# A nanobody against a toxin from Bifidobacterium simiarum

The target, a toxin from *Bifidobacterium simiarum*: MNDHFIWFDSKFPWQVYLRIREDDVPAKILRSAYKHQLTTTDIIHAWRTSIGPIAVDDSREDAVYIFLGPKPHAMSWIELGVIFRNDIPIIAHAMKARPKYLRKAGLL

The starting binder, a nanobody numbered straight along the chain: EVQLVESGGGLVQAGGSLRLSCVASGITIGNKFLAWYRQPPGNERDWVATIYGSRTTYADSVKGRFTVSRDNAKNTLYLQMNSLEPEDTATYYCWDVSRRIWGQGTLVTVSS

Predicted starting complex, target first:
Amino acid sequence: MNDHFIWFDSKFPWQVYLRIREDDVPAKILRSAYKHQLTTTDIIHAWRTSIGPIAVDDSREDAVYIFLGPKPHAMSWIELGVIFRNDIPIIAHAMKARPKYLRKAGLL
Amino acid sequence: EVQLVESGGGLVQAGGSLRLSCVASGITIGNKFLAWYRQPPGNERDWVATIYGSRTTYADSVKGRFTVSRDNAKNTLYLQMNSLEPEDTATYYCWDVSRRIWGQGTLVTVSS
């Protein structure tokens, strides 16, 4: 398994996750997704293995879709906030999953 | 322009099966993020299943009973529903996640 071409460009506030396998879903990762100190590896793993979108926060200019993915080698879940531009998922938010979303997904 | 049209709903006895279809026009559904949602009477819409790429994911309440699939040649998304329960009674919608487009819905009623 090789995850390549993840880079950070200060002119564009995202990193690009390029699909390495046929069944991977490509995504961009914004700088804001790192606010809660999750690693790129954690975020990519959570995205690849995510369920949802279990909820949507439509109160903002862009709708934010909530996906849940497991944290590698842990008994915990990562909450991903994802927006879509031109059919490209953009991971804008990543944090330890909040209980309300775990309950909605039947994981509590 | 872009439309999603659900069909295949109806009245079915508990334990029965139905297959729902969602025909898309104005877009090619290939590698799109597509989902099934349902709205039980008097309740909010709940996520049921998602397909993206070759991956499928399911809400716990339907896992093992429902299967989402797509036929790219027919530009159609399917939901195969087996072992139906009265709690599955709802209007079912297909949803294009990235374009935020709902279909009109198809009603499924499961009688005991």
């Amino acid at each position: 398994m090789n995850d390549h071409f993840i880079w950070f460009d200060s002119k564009f506030p995202w990193q690009v996750y390029l699909r390495i396998r046929e069944d991977d879903v490509p995504a961009k990762i914004l700088r804001s997704a790192y606010k809660h100190q999750l690693t790129t590896t954690d975020i990519i793993h959570a995205w690849r293995t995510s369920i949802g979108p279990i909820a949507v926060d439509d109160s903002r200019e862009d709708a934010v879709y909530i996906f849940l993915g497991p944290k590698p080698h842990a008994m915990s879940w990562i909450e991903l906030g994802v927006i879509f531009r031109n059919d490209i998922p953009i991971i804008a938010h990543a944090m330890k999953a909040r209980p309300k979303y775990l309950r909605k997904a039947g994981l509590l | 322009e872009v439309q999603l049209v659900e069909s295949g709903g109806g009245l079915v006895q508990a334990g029965g099966s139905l297959r729902l279809s969602c025909v898309a026009s104005g877009i090619t559904i290939g590698n799109k993020f597509l989902a099934w949602y349902r709205q039980p009477p008097g309740n909010e819409r709940d996520w049921v299943a998602t397909i993206y790429g070759s991956r499928t994911t399911y809400a716990d309440s339907v896992k093992g009973r429902f299967t989402v699939s797509r036929d790219n040649a027919k530009n159609t998304l399917y939901l195969q529903m087996n072992s139906l329960e009265p709690e599955d009674t709802a209007t079912y919608y297909c949803w294009d996640v990235s374009r935020r487009i709902w279909g009109q819905g198809t009603l499924v009623t499961v009688s005991s």

Every structure here is modelled, and every change in binding is a computer's estimate made from those modelled interfaces; nothing has been measured.

## 1. Positions 33, 97, 98 and 100

Does a design with p.Phe33Tyr, p.Val97Lys, p.Ser98Asn and p.Arg100Asn stick better to the target than the incumbent, here the starting nanobody? In the first binding loop, Phe33 rests against the target's Val25, Trp47, Phe84 and Pro89. In the third, Val97 lies on Tyr65 and Phe84 and its backbone hydrogen-bonds to Tyr65, Ser98 meets Phe84 and Asp87, and Arg100 leans on Ala63.

No, binding is predicted to become much worse, and the incumbent stays. The model finds no placement it trusts, so the new contacts are unknown. One likely reason is that Lys97 brings a charge to a greasy, aromatic patch.

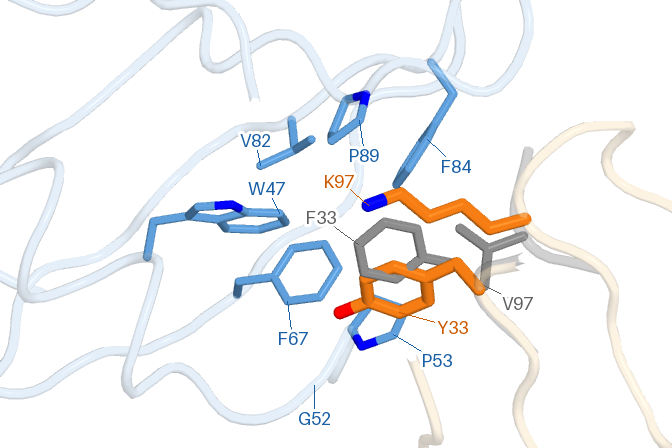
Close-up of p.Phe33Tyr and p.Val97Lys, laid onto the earlier design's pose, near the target's Trp47, Phe84 and Pro89; the old side chain is gray, the new one orange and the target's residues blue. Dashes in these pictures mark polar contacts in a single prediction; the text follows the consensus of the predictions, so the two can differ.

## 2. Positions 52, 57, 98 and 99

What do p.Tyr52Trp, p.Thr57Ser, p.Ser98Arg and p.Arg99Tyr do to the strength of the complex? In the second loop, Tyr52 touches the target's Val25 and hydrogen-bonds to Ser50 and its backbone, while Thr57 sits on Ile51. In the third, Ser98 meets Phe84 and Asp87, and Arg99 forms a salt bridge with Asp87.

They are predicted to weaken it, so the incumbent stays. Trp52 gains the target's Trp47 and Pro89 but loses the Ser50 bonds. Ser57 still sits on Ile51, and Arg98 still touches Asp87. Tyr99 holds nothing steadily, perhaps because it has no charge to offer Asp87.

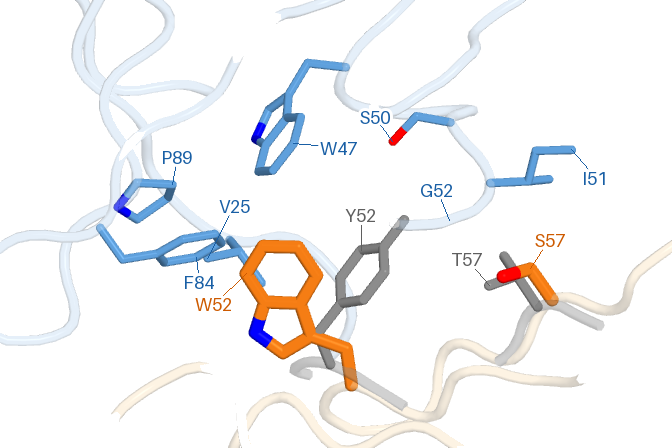
Close-up of p.Tyr52Trp and p.Thr57Ser near the target's Val25, Trp47, Ser50 and Ile51.

## 3. Positions 33, 97 and 98

How does a design with p.Phe33Ala, p.Val97Thr and p.Ser98Gly compare with the incumbent in affinity? The incumbent still has Phe33 among the target's Val25, Trp47, Phe84 and Pro89, Val97 on Tyr65 and Phe84, and Ser98 hydrogen-bonded to Asp87.

It is predicted to fall far short, and the incumbent stays. The model cannot settle this variant on the target, so no new contacts can be read. Alanine is much smaller than phenylalanine, which probably leaves little to cover that greasy surface.

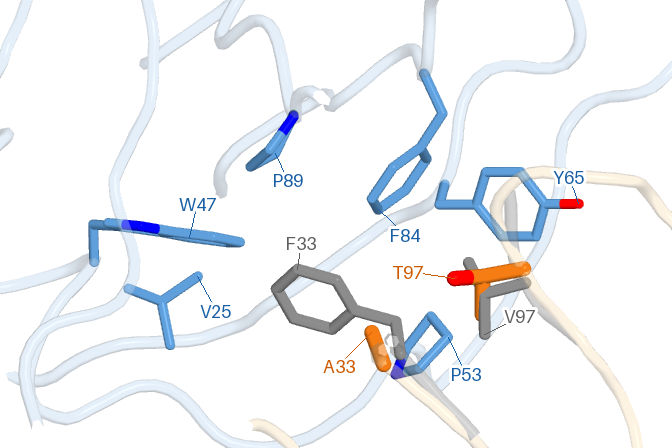
Close-up of p.Val97Thr and p.Phe33Ala, laid onto the earlier design's pose, near the target's Trp47, Tyr65 and Phe84.

## 4. Positions 33, 54 and 57

Would p.Phe33Tyr, p.Ser54Thr and p.Thr57Asp make the binder hold on better? Phe33 keeps its greasy neighbours in the incumbent. In the second loop, Ser54 only grazes the target's Asp23, and Thr57 rests on Ile51.

No, the prediction is much worse binding, and the incumbent stays. Again the modelled placement is too uncertain to read. Asp57 may be part of the trouble, since it puts a charge where a small side chain met greasy Ile51.

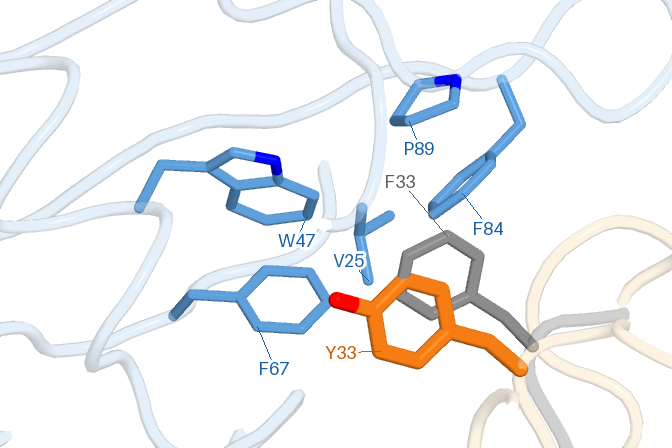
Close-up of p.Phe33Tyr near the target's Val25, Trp47, Phe84 and Pro89.

## 5. Positions 50, 52 and 97

What happens to the complex's strength with p.Thr50Ile, p.Tyr52Phe and p.Val97Thr? Thr50, in the second loop, hydrogen-bonds to the backbone of the target's Gly52. Tyr52 touches Val25 and bonds to Ser50, and Val97 lies on Tyr65 and Phe84.

It is predicted to weaken, and the incumbent stays. The binder shifts. Ile50 now meets the target's Pro53 and Tyr65, Phe52 meets Trp47, Phe67 and Phe84, and Thr97 hydrogen-bonds to Tyr65. The binder's Asp60 even gains a salt bridge with Lys104. But Lys32 loses its salt bridge with Asp87, and the extra greasy contact probably doesn't repay the polar losses.

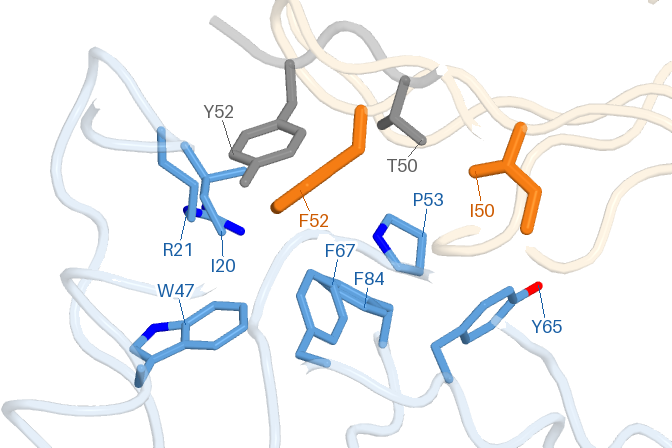
Close-up of p.Tyr52Phe and p.Thr50Ile near the target's Trp47, Pro53, Tyr65 and Phe84.

## 6. Positions 52, 54, 55 and 99

How does a design with p.Tyr52Trp, p.Ser54Asn, p.Arg55Thr and p.Arg99Leu measure up to the incumbent? There, Tyr52 bonds to the target's Ser50, Ser54 lies at the edge of Asp23, Arg55 hydrogen-bonds to the backbone of Arg48 and Ser50, and Arg99 pairs with Asp87.

Its affinity is predicted to be far lower, and the incumbent stays. No dependable placement emerges. Leu99 cannot form a salt bridge with Asp87, which likely contributes.

## 7. Positions 32, 55 and 100

Do p.Lys32Arg, p.Arg55Ser and p.Arg100Asn improve the grip? Lys32, in the first loop, forms a salt bridge with the target's Asp87. Arg55 bonds to the backbone of Arg48 and Ser50, and Arg100 leans on Ala63.

No, binding is predicted to be much worse, and the incumbent stays. The model gives no trustworthy contacts. Arg32 keeps the positive charge, so suspicion falls more naturally on Ser55, which is probably too short to replace arginine's reach.

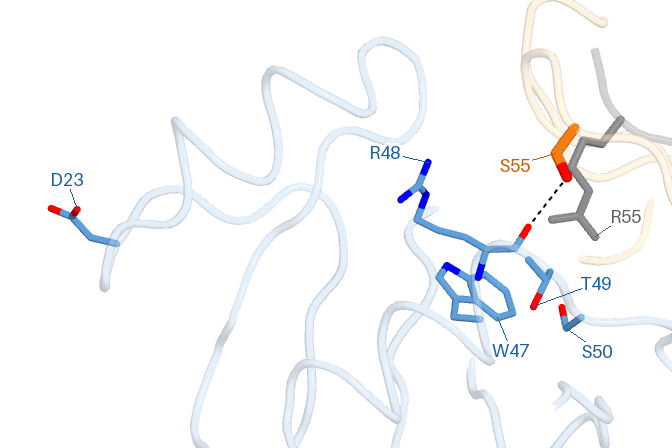
Close-up of p.Arg55Ser near the target's Trp47, Arg48, Thr49 and Ser50.

## 8. Positions 33, 52 and 100

What do p.Phe33Tyr, p.Tyr52Phe and p.Arg100Asn do to the complex? Phe33 sits among the target's Val25, Trp47, Phe84 and Pro89, Tyr52 bonds to Ser50, and Arg100 touches Ala63.

They are predicted to weaken it greatly, and the incumbent stays. The placement is once more unreliable. Phe52 has no hydroxyl with which to keep the Ser50 bonds, a plausible part of the loss. Tyr33 has now appeared in three losing designs, though never alone.

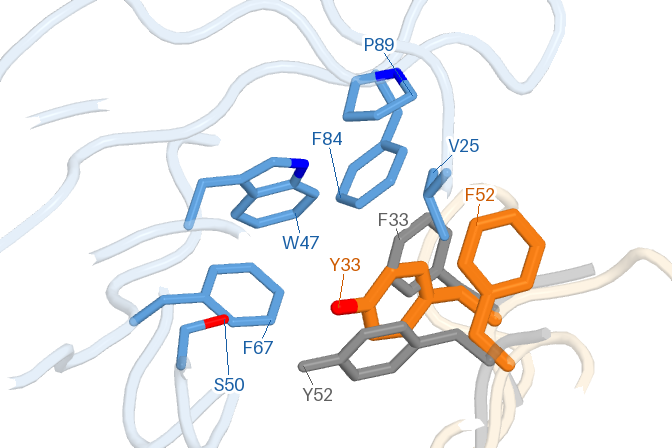
Close-up of p.Phe33Tyr and p.Tyr52Phe near the target's Val25, Trp47, Ser50 and Phe84.

## 9. Positions 55, 57 and 97

How would p.Arg55Phe, p.Thr57Gly and p.Val97Phe fare against the incumbent? Arg55 bonds to the backbone of the target's Arg48 and Ser50, Thr57 rests on Ile51, and Val97 lies on Tyr65 and Phe84.

The design is predicted to fall well behind, and the incumbent stays. Its contacts cannot be read with confidence. Phe55 has a side chain that cannot hydrogen-bond, so the arginine's bonds are presumably lost.

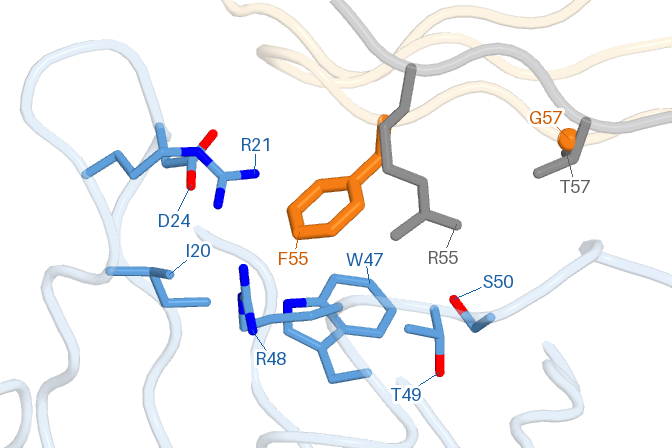
Close-up of p.Arg55Phe and p.Thr57Gly near the target's Arg21, Trp47, Arg48 and Ser50.

## 10. Positions 52, 54, 55 and 97

Does the binder stick better with p.Tyr52Lys, p.Ser54Arg, p.Arg55Asp and p.Val97Ile? The incumbent offers Tyr52 to the target's Ser50, Ser54 to the fringe of Asp23, Arg55 to the backbone of Arg48 and Ser50, and Val97 to Tyr65 and Phe84.

No, binding is predicted to stay about where it was, and the incumbent is kept. Lys52 still bonds to Ser50. Arg54 pairs with Asp23 but sits near Arg21, while Asp55 pairs with Arg21 and Arg48 but sits near Asp24. Ile97 adds Pro53 and Phe67. Perhaps the new attractions are offset by these like charges.

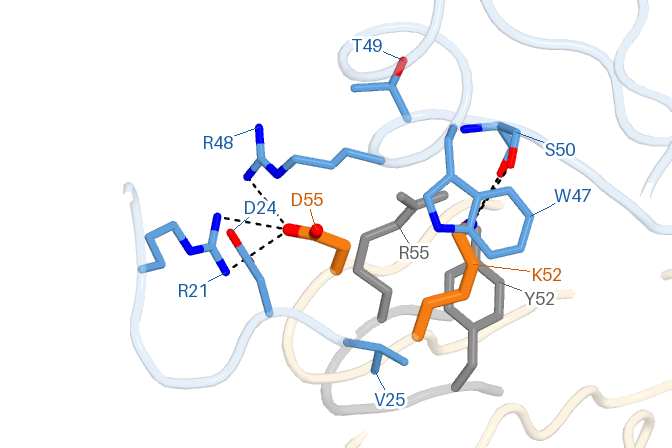
Close-up of p.Arg55Asp and p.Tyr52Lys near the target's Arg21, Asp24, Arg48 and Ser50.

## 11. Positions 33, 98 and 99

What do p.Phe33Lys, p.Ser98Tyr and p.Arg99Ser do to the strength of the complex? Phe33 has its greasy neighbours, and Ser98 and Arg99 both engage the target's Asp87.

It is predicted to weaken greatly, and the incumbent stays. No credible placement appears. Lys33 would bring a charge to a greasy site, a likely handicap, though Ser99 also gives up a charge that paired with Asp87.

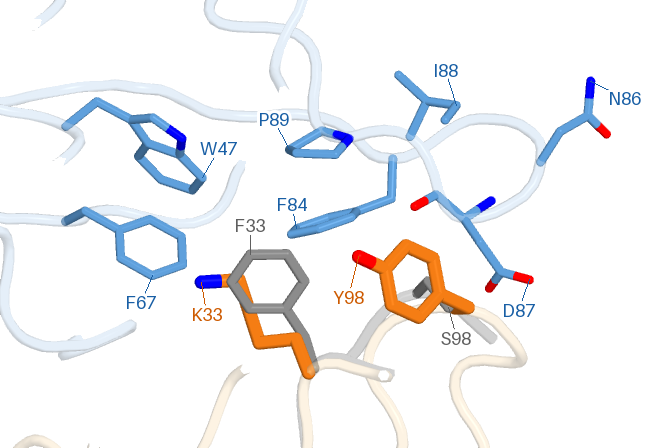
Close-up of p.Phe33Lys and p.Ser98Tyr, laid onto the earlier design's pose, near the target's Trp47, Phe84 and Asp87.

## 12. Positions 33, 54 and 97

How does a design with p.Phe33Met, p.Ser54Gly and p.Val97Thr compare in affinity? Phe33 touches the target's Val25, Trp47, Phe84 and Pro89, Ser54 skirts Asp23, and Val97 adds a backbone bond to Tyr65.

It is predicted to fall short, and the incumbent stays. Met33 meets only Phe67, Gly54 holds nothing steadily, and Thr97 keeps Tyr65 and Phe84 without the backbone bond. The thinner contact may explain the loss, but no single swap can be blamed.

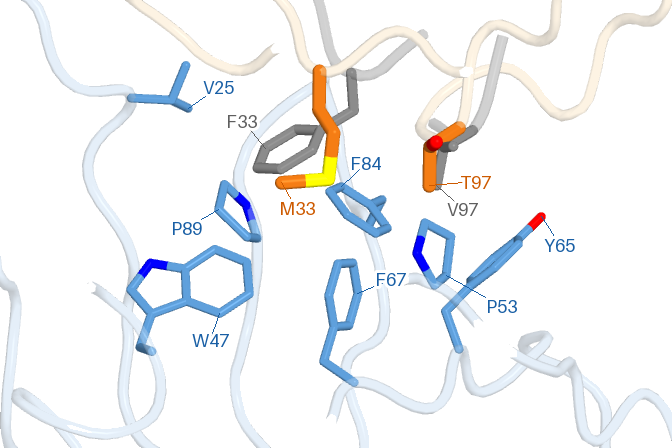
Close-up of p.Phe33Met and p.Val97Thr near the target's Trp47, Tyr65, Phe67 and Phe84.

## 13. Positions 33, 56, 97 and 100

Does p.Phe33Met with p.Thr56Leu, p.Val97Thr and p.Arg100Lys make a better binder? Phe33 and Val97 have the contacts just described, Thr56 in the second loop has no steady partner, and Arg100 leans on the target's Ala63.

Yes, binding is predicted to be far better, and this design becomes the incumbent. Met33 meets the target's Phe67 and Phe84, and Thr97 meets Tyr65 and Phe84. Leu56 and Lys100 hold nothing steadily, while the backbone of the binder's Arg45 gains a bond to Lys104. These contacts don't explain so large a gain. Met33 and Thr97 also occur in the previous design, so they are not sufficient by themselves.

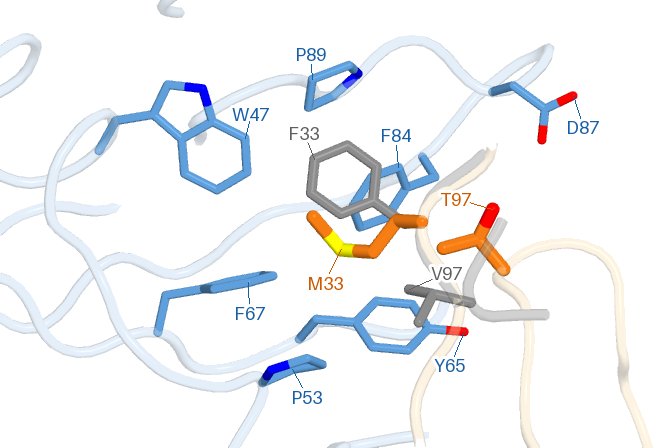
Close-up of p.Phe33Met and p.Val97Thr near the target's Tyr65, Phe67 and Phe84.

## 14. Positions 52, 54, 96 and 97

What do p.Tyr52His, p.Ser54Arg, p.Asp96Ser and p.Thr97Phe do to the new incumbent's complex? Tyr52 now touches only the target's Val25, Ser54 stays at the margin of Asp23, Asp96 is lightly in contact with Tyr65, and Thr97 rests on Tyr65 and Phe84.

They are predicted to weaken it greatly, so the incumbent stays. His52 keeps Val25, Arg54 moves to Glu22, Ser96 has no steady partner, and Phe97 adds Pro53. Arg45's backbone bond to Lys104 disappears, but the contacts hardly account for a fall this large.

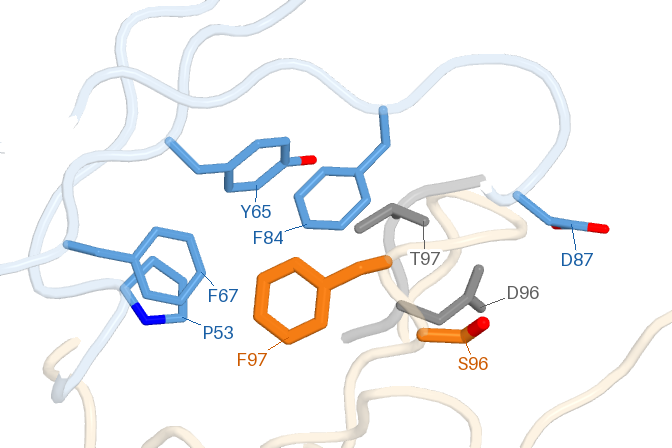
Close-up of p.Thr97Phe and p.Asp96Ser near the target's Pro53, Tyr65 and Phe84.

## 15. Positions 30, 33 and 57

How does a design with p.Gly30Ser, p.Met33Ile and p.Thr57Gly compare with the incumbent? Gly30, in the first loop, has no steady partner, Met33 meets the target's Phe67 and Phe84, and Thr57 lies loosely by Ser50 and Gly52.

It is predicted to bind better, and it becomes the incumbent. The binder shifts. Ile33 meets the target's Tyr65 and Phe84, the binder's Tyr37 bonds to Asp58, and its Trp47 reaches Ala55 and Val56. Two contacts with Lys104 are lost. Greasy Ile33 seems to suit its aromatic neighbours, but the three swaps come as a set.

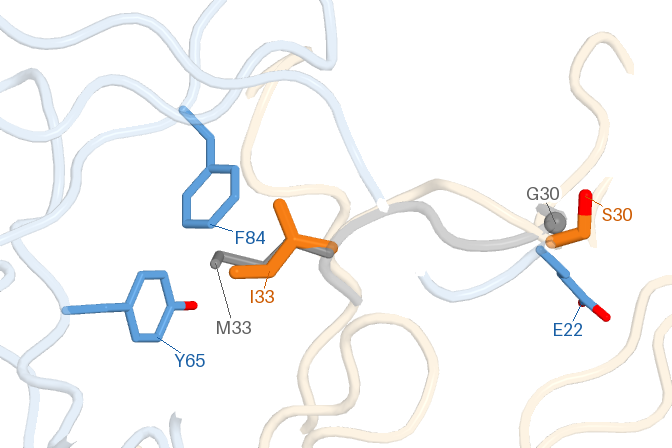
Close-up of p.Met33Ile and p.Gly30Ser, the old binder laid onto the new pose, near the target's Glu22, Tyr65 and Phe84.

## 16. Positions 33, 97 and 98

Is the grip improved by p.Ile33Met, p.Thr97Ser and p.Ser98Arg? Ile33 meets the target's Tyr65 and Phe84, Thr97 touches and hydrogen-bonds to Tyr65, and Ser98 bonds to the backbone of Asp87.

No, binding is predicted to be much worse, and the incumbent stays. Met33 keeps both neighbours, and Arg98 forms a salt bridge with Asp87. Yet Ser97 leaves Tyr65, as does the binder's Thr50, and Tyr37 loses Asp58. One added charge pair probably cannot cover those losses.

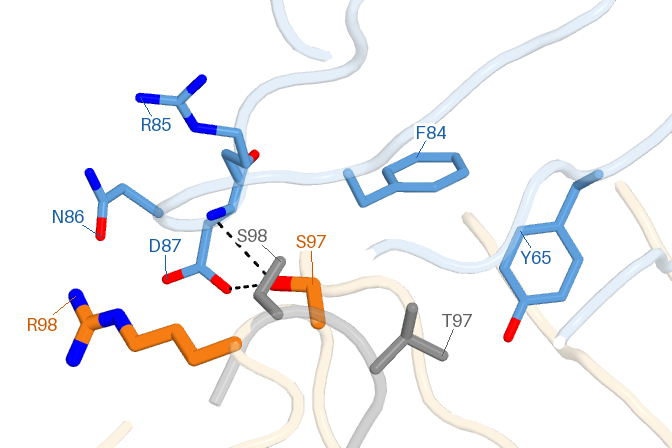
Close-up of p.Thr97Ser and p.Ser98Arg near the target's Tyr65, Phe84 and Asp87.

## 17. Positions 33, 55 and 98

What becomes of the complex with p.Ile33Asn, p.Arg55Asn and p.Ser98Leu? Ile33 lies on the target's Tyr65 and Phe84. Arg55 touches Trp47 and Phe67 and bonds to Ser50 and the backbone of Trp47, and Ser98 bonds to the backbone of Asp87.

It is predicted to be far weaker, and the incumbent stays. The model offers no firm placement. Asn33 is polar where a greasy side chain had sat, a likely part of the problem.

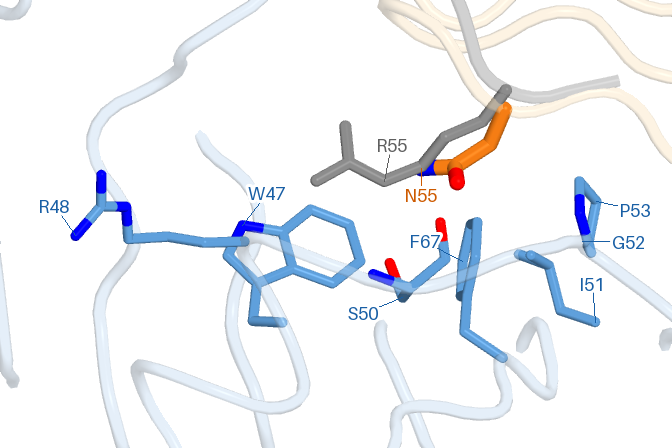
Close-up of p.Arg55Asn, laid onto the earlier design's pose, near the target's Trp47, Ser50 and Phe67.

## 18. Positions 30, 52, 54 and 98

How does the incumbent's affinity compare with that of a design carrying p.Ser30Arg, p.Tyr52Lys, p.Ser54Asp and p.Ser98Tyr? Ser30 has no steady partner, Tyr52 rests on the target's Trp47 and Phe84, Ser54 brushes Asp23, and Ser98 bonds to the backbone of Asp87.

The new design is predicted to fall far short, and the incumbent stays. The binder shifts, and Ile33 trades Tyr65 for Val25 and Trp47. Arg30 finds no steady partner, Lys52 meets Val25 and Trp47, and Tyr98 touches Asp87 without the bond. Asp54 lies against Asp23, where like charges probably repel.

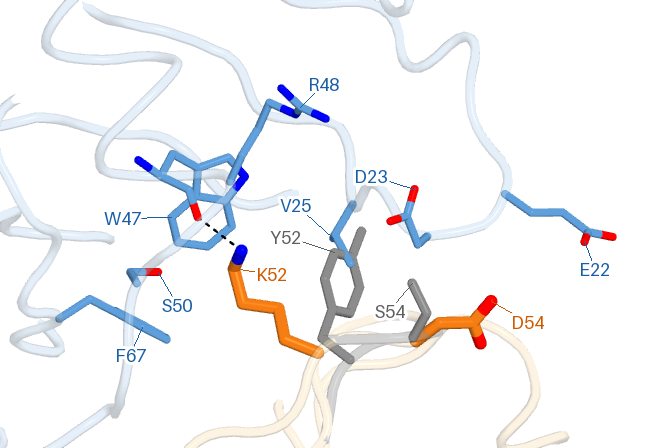
Close-up of p.Tyr52Lys and p.Ser54Asp, the old binder laid onto the new pose, near the target's Asp23, Val25 and Trp47.

## 19. Positions 52, 56 and 100

Would p.Tyr52Glu, p.Leu56Pro and p.Lys100Glu help the binder stick? Tyr52 rests on the target's Trp47 and Phe84, Leu56 shares a backbone-to-backbone hydrogen bond with Gly52, and Lys100 forms a salt bridge with Asp62.

No, binding is predicted to be much worse, and the incumbent stays. No reliable placement is found. Glu100 would turn an attraction to Asp62 into a likely repulsion.

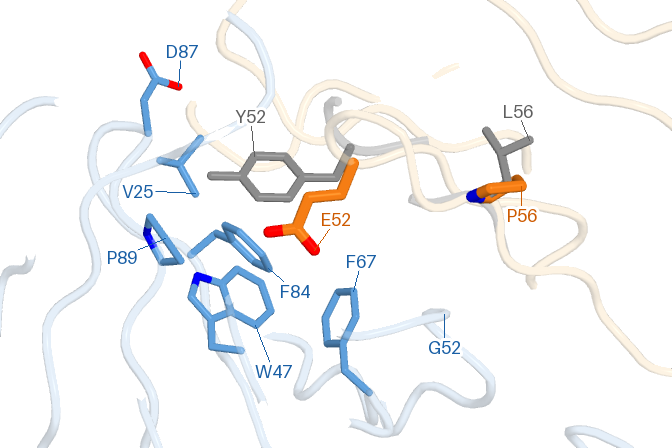
Close-up of p.Tyr52Glu and p.Leu56Pro, laid onto the earlier design's pose, near the target's Trp47, Gly52 and Phe84.

## What this target wants from a binder

The overall best is the design from trial 15, predicted to bind far better than the start: EVQLVESGGGLVQAGGSLRLSCVASGITISNKILAWYRQPPGNERDWVATIYGSRLGYADSVKGRFTVSRDNAKNTLYLQMNSLEPEDTATYYCWDTSRKIWGQGTLVTVSS

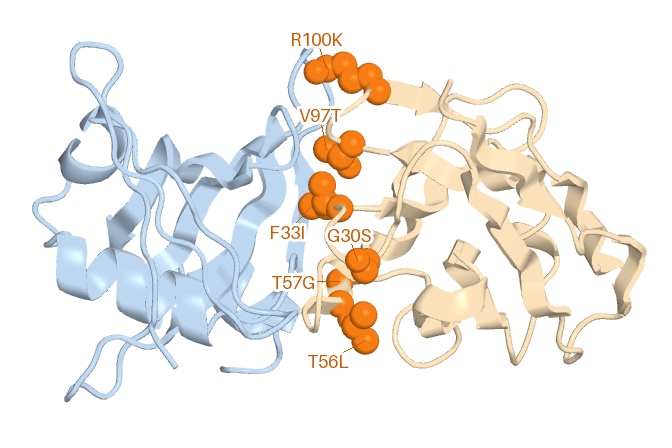
The whole final complex, with the target pale blue, the binder pale orange and the side chains that differ from the start shown as orange spheres.

What do the predictions favor? At position 33, a greasy side chain to meet the target's Tyr65 and Phe84: isoleucine is in the best design and methionine in the one before it, though methionine also appears in losing designs. Tyrosine, alanine, lysine and asparagine appear only in losing ones.

Facing the target's Asp87, they favor keeping Lys32, Ser98 and Arg99. Every design that replaces Ser98 or Arg99 loses, always with other swaps present. At position 100, lysine can pair with Asp62, while asparagine and glutamate appear only in losing designs.

Position 97 favors threonine beside Tyr65, but only in the right company, since threonine also occurs in losing designs. Lysine, serine and phenylalanine fare badly there. In the second loop, Tyr52 and Arg55 are best left alone: no replacement beats them, and the one design that holds level changes both. Leu56 and Gly57 belong to the best design, but their separate worth is untested.

What to avoid, then? Chiefly, charges set against the greasy patch, negative charges near Asp23 or Asp62, and trading away polar partners for extra greasy contact. Because swaps always came in groups, these remain leanings, not rules.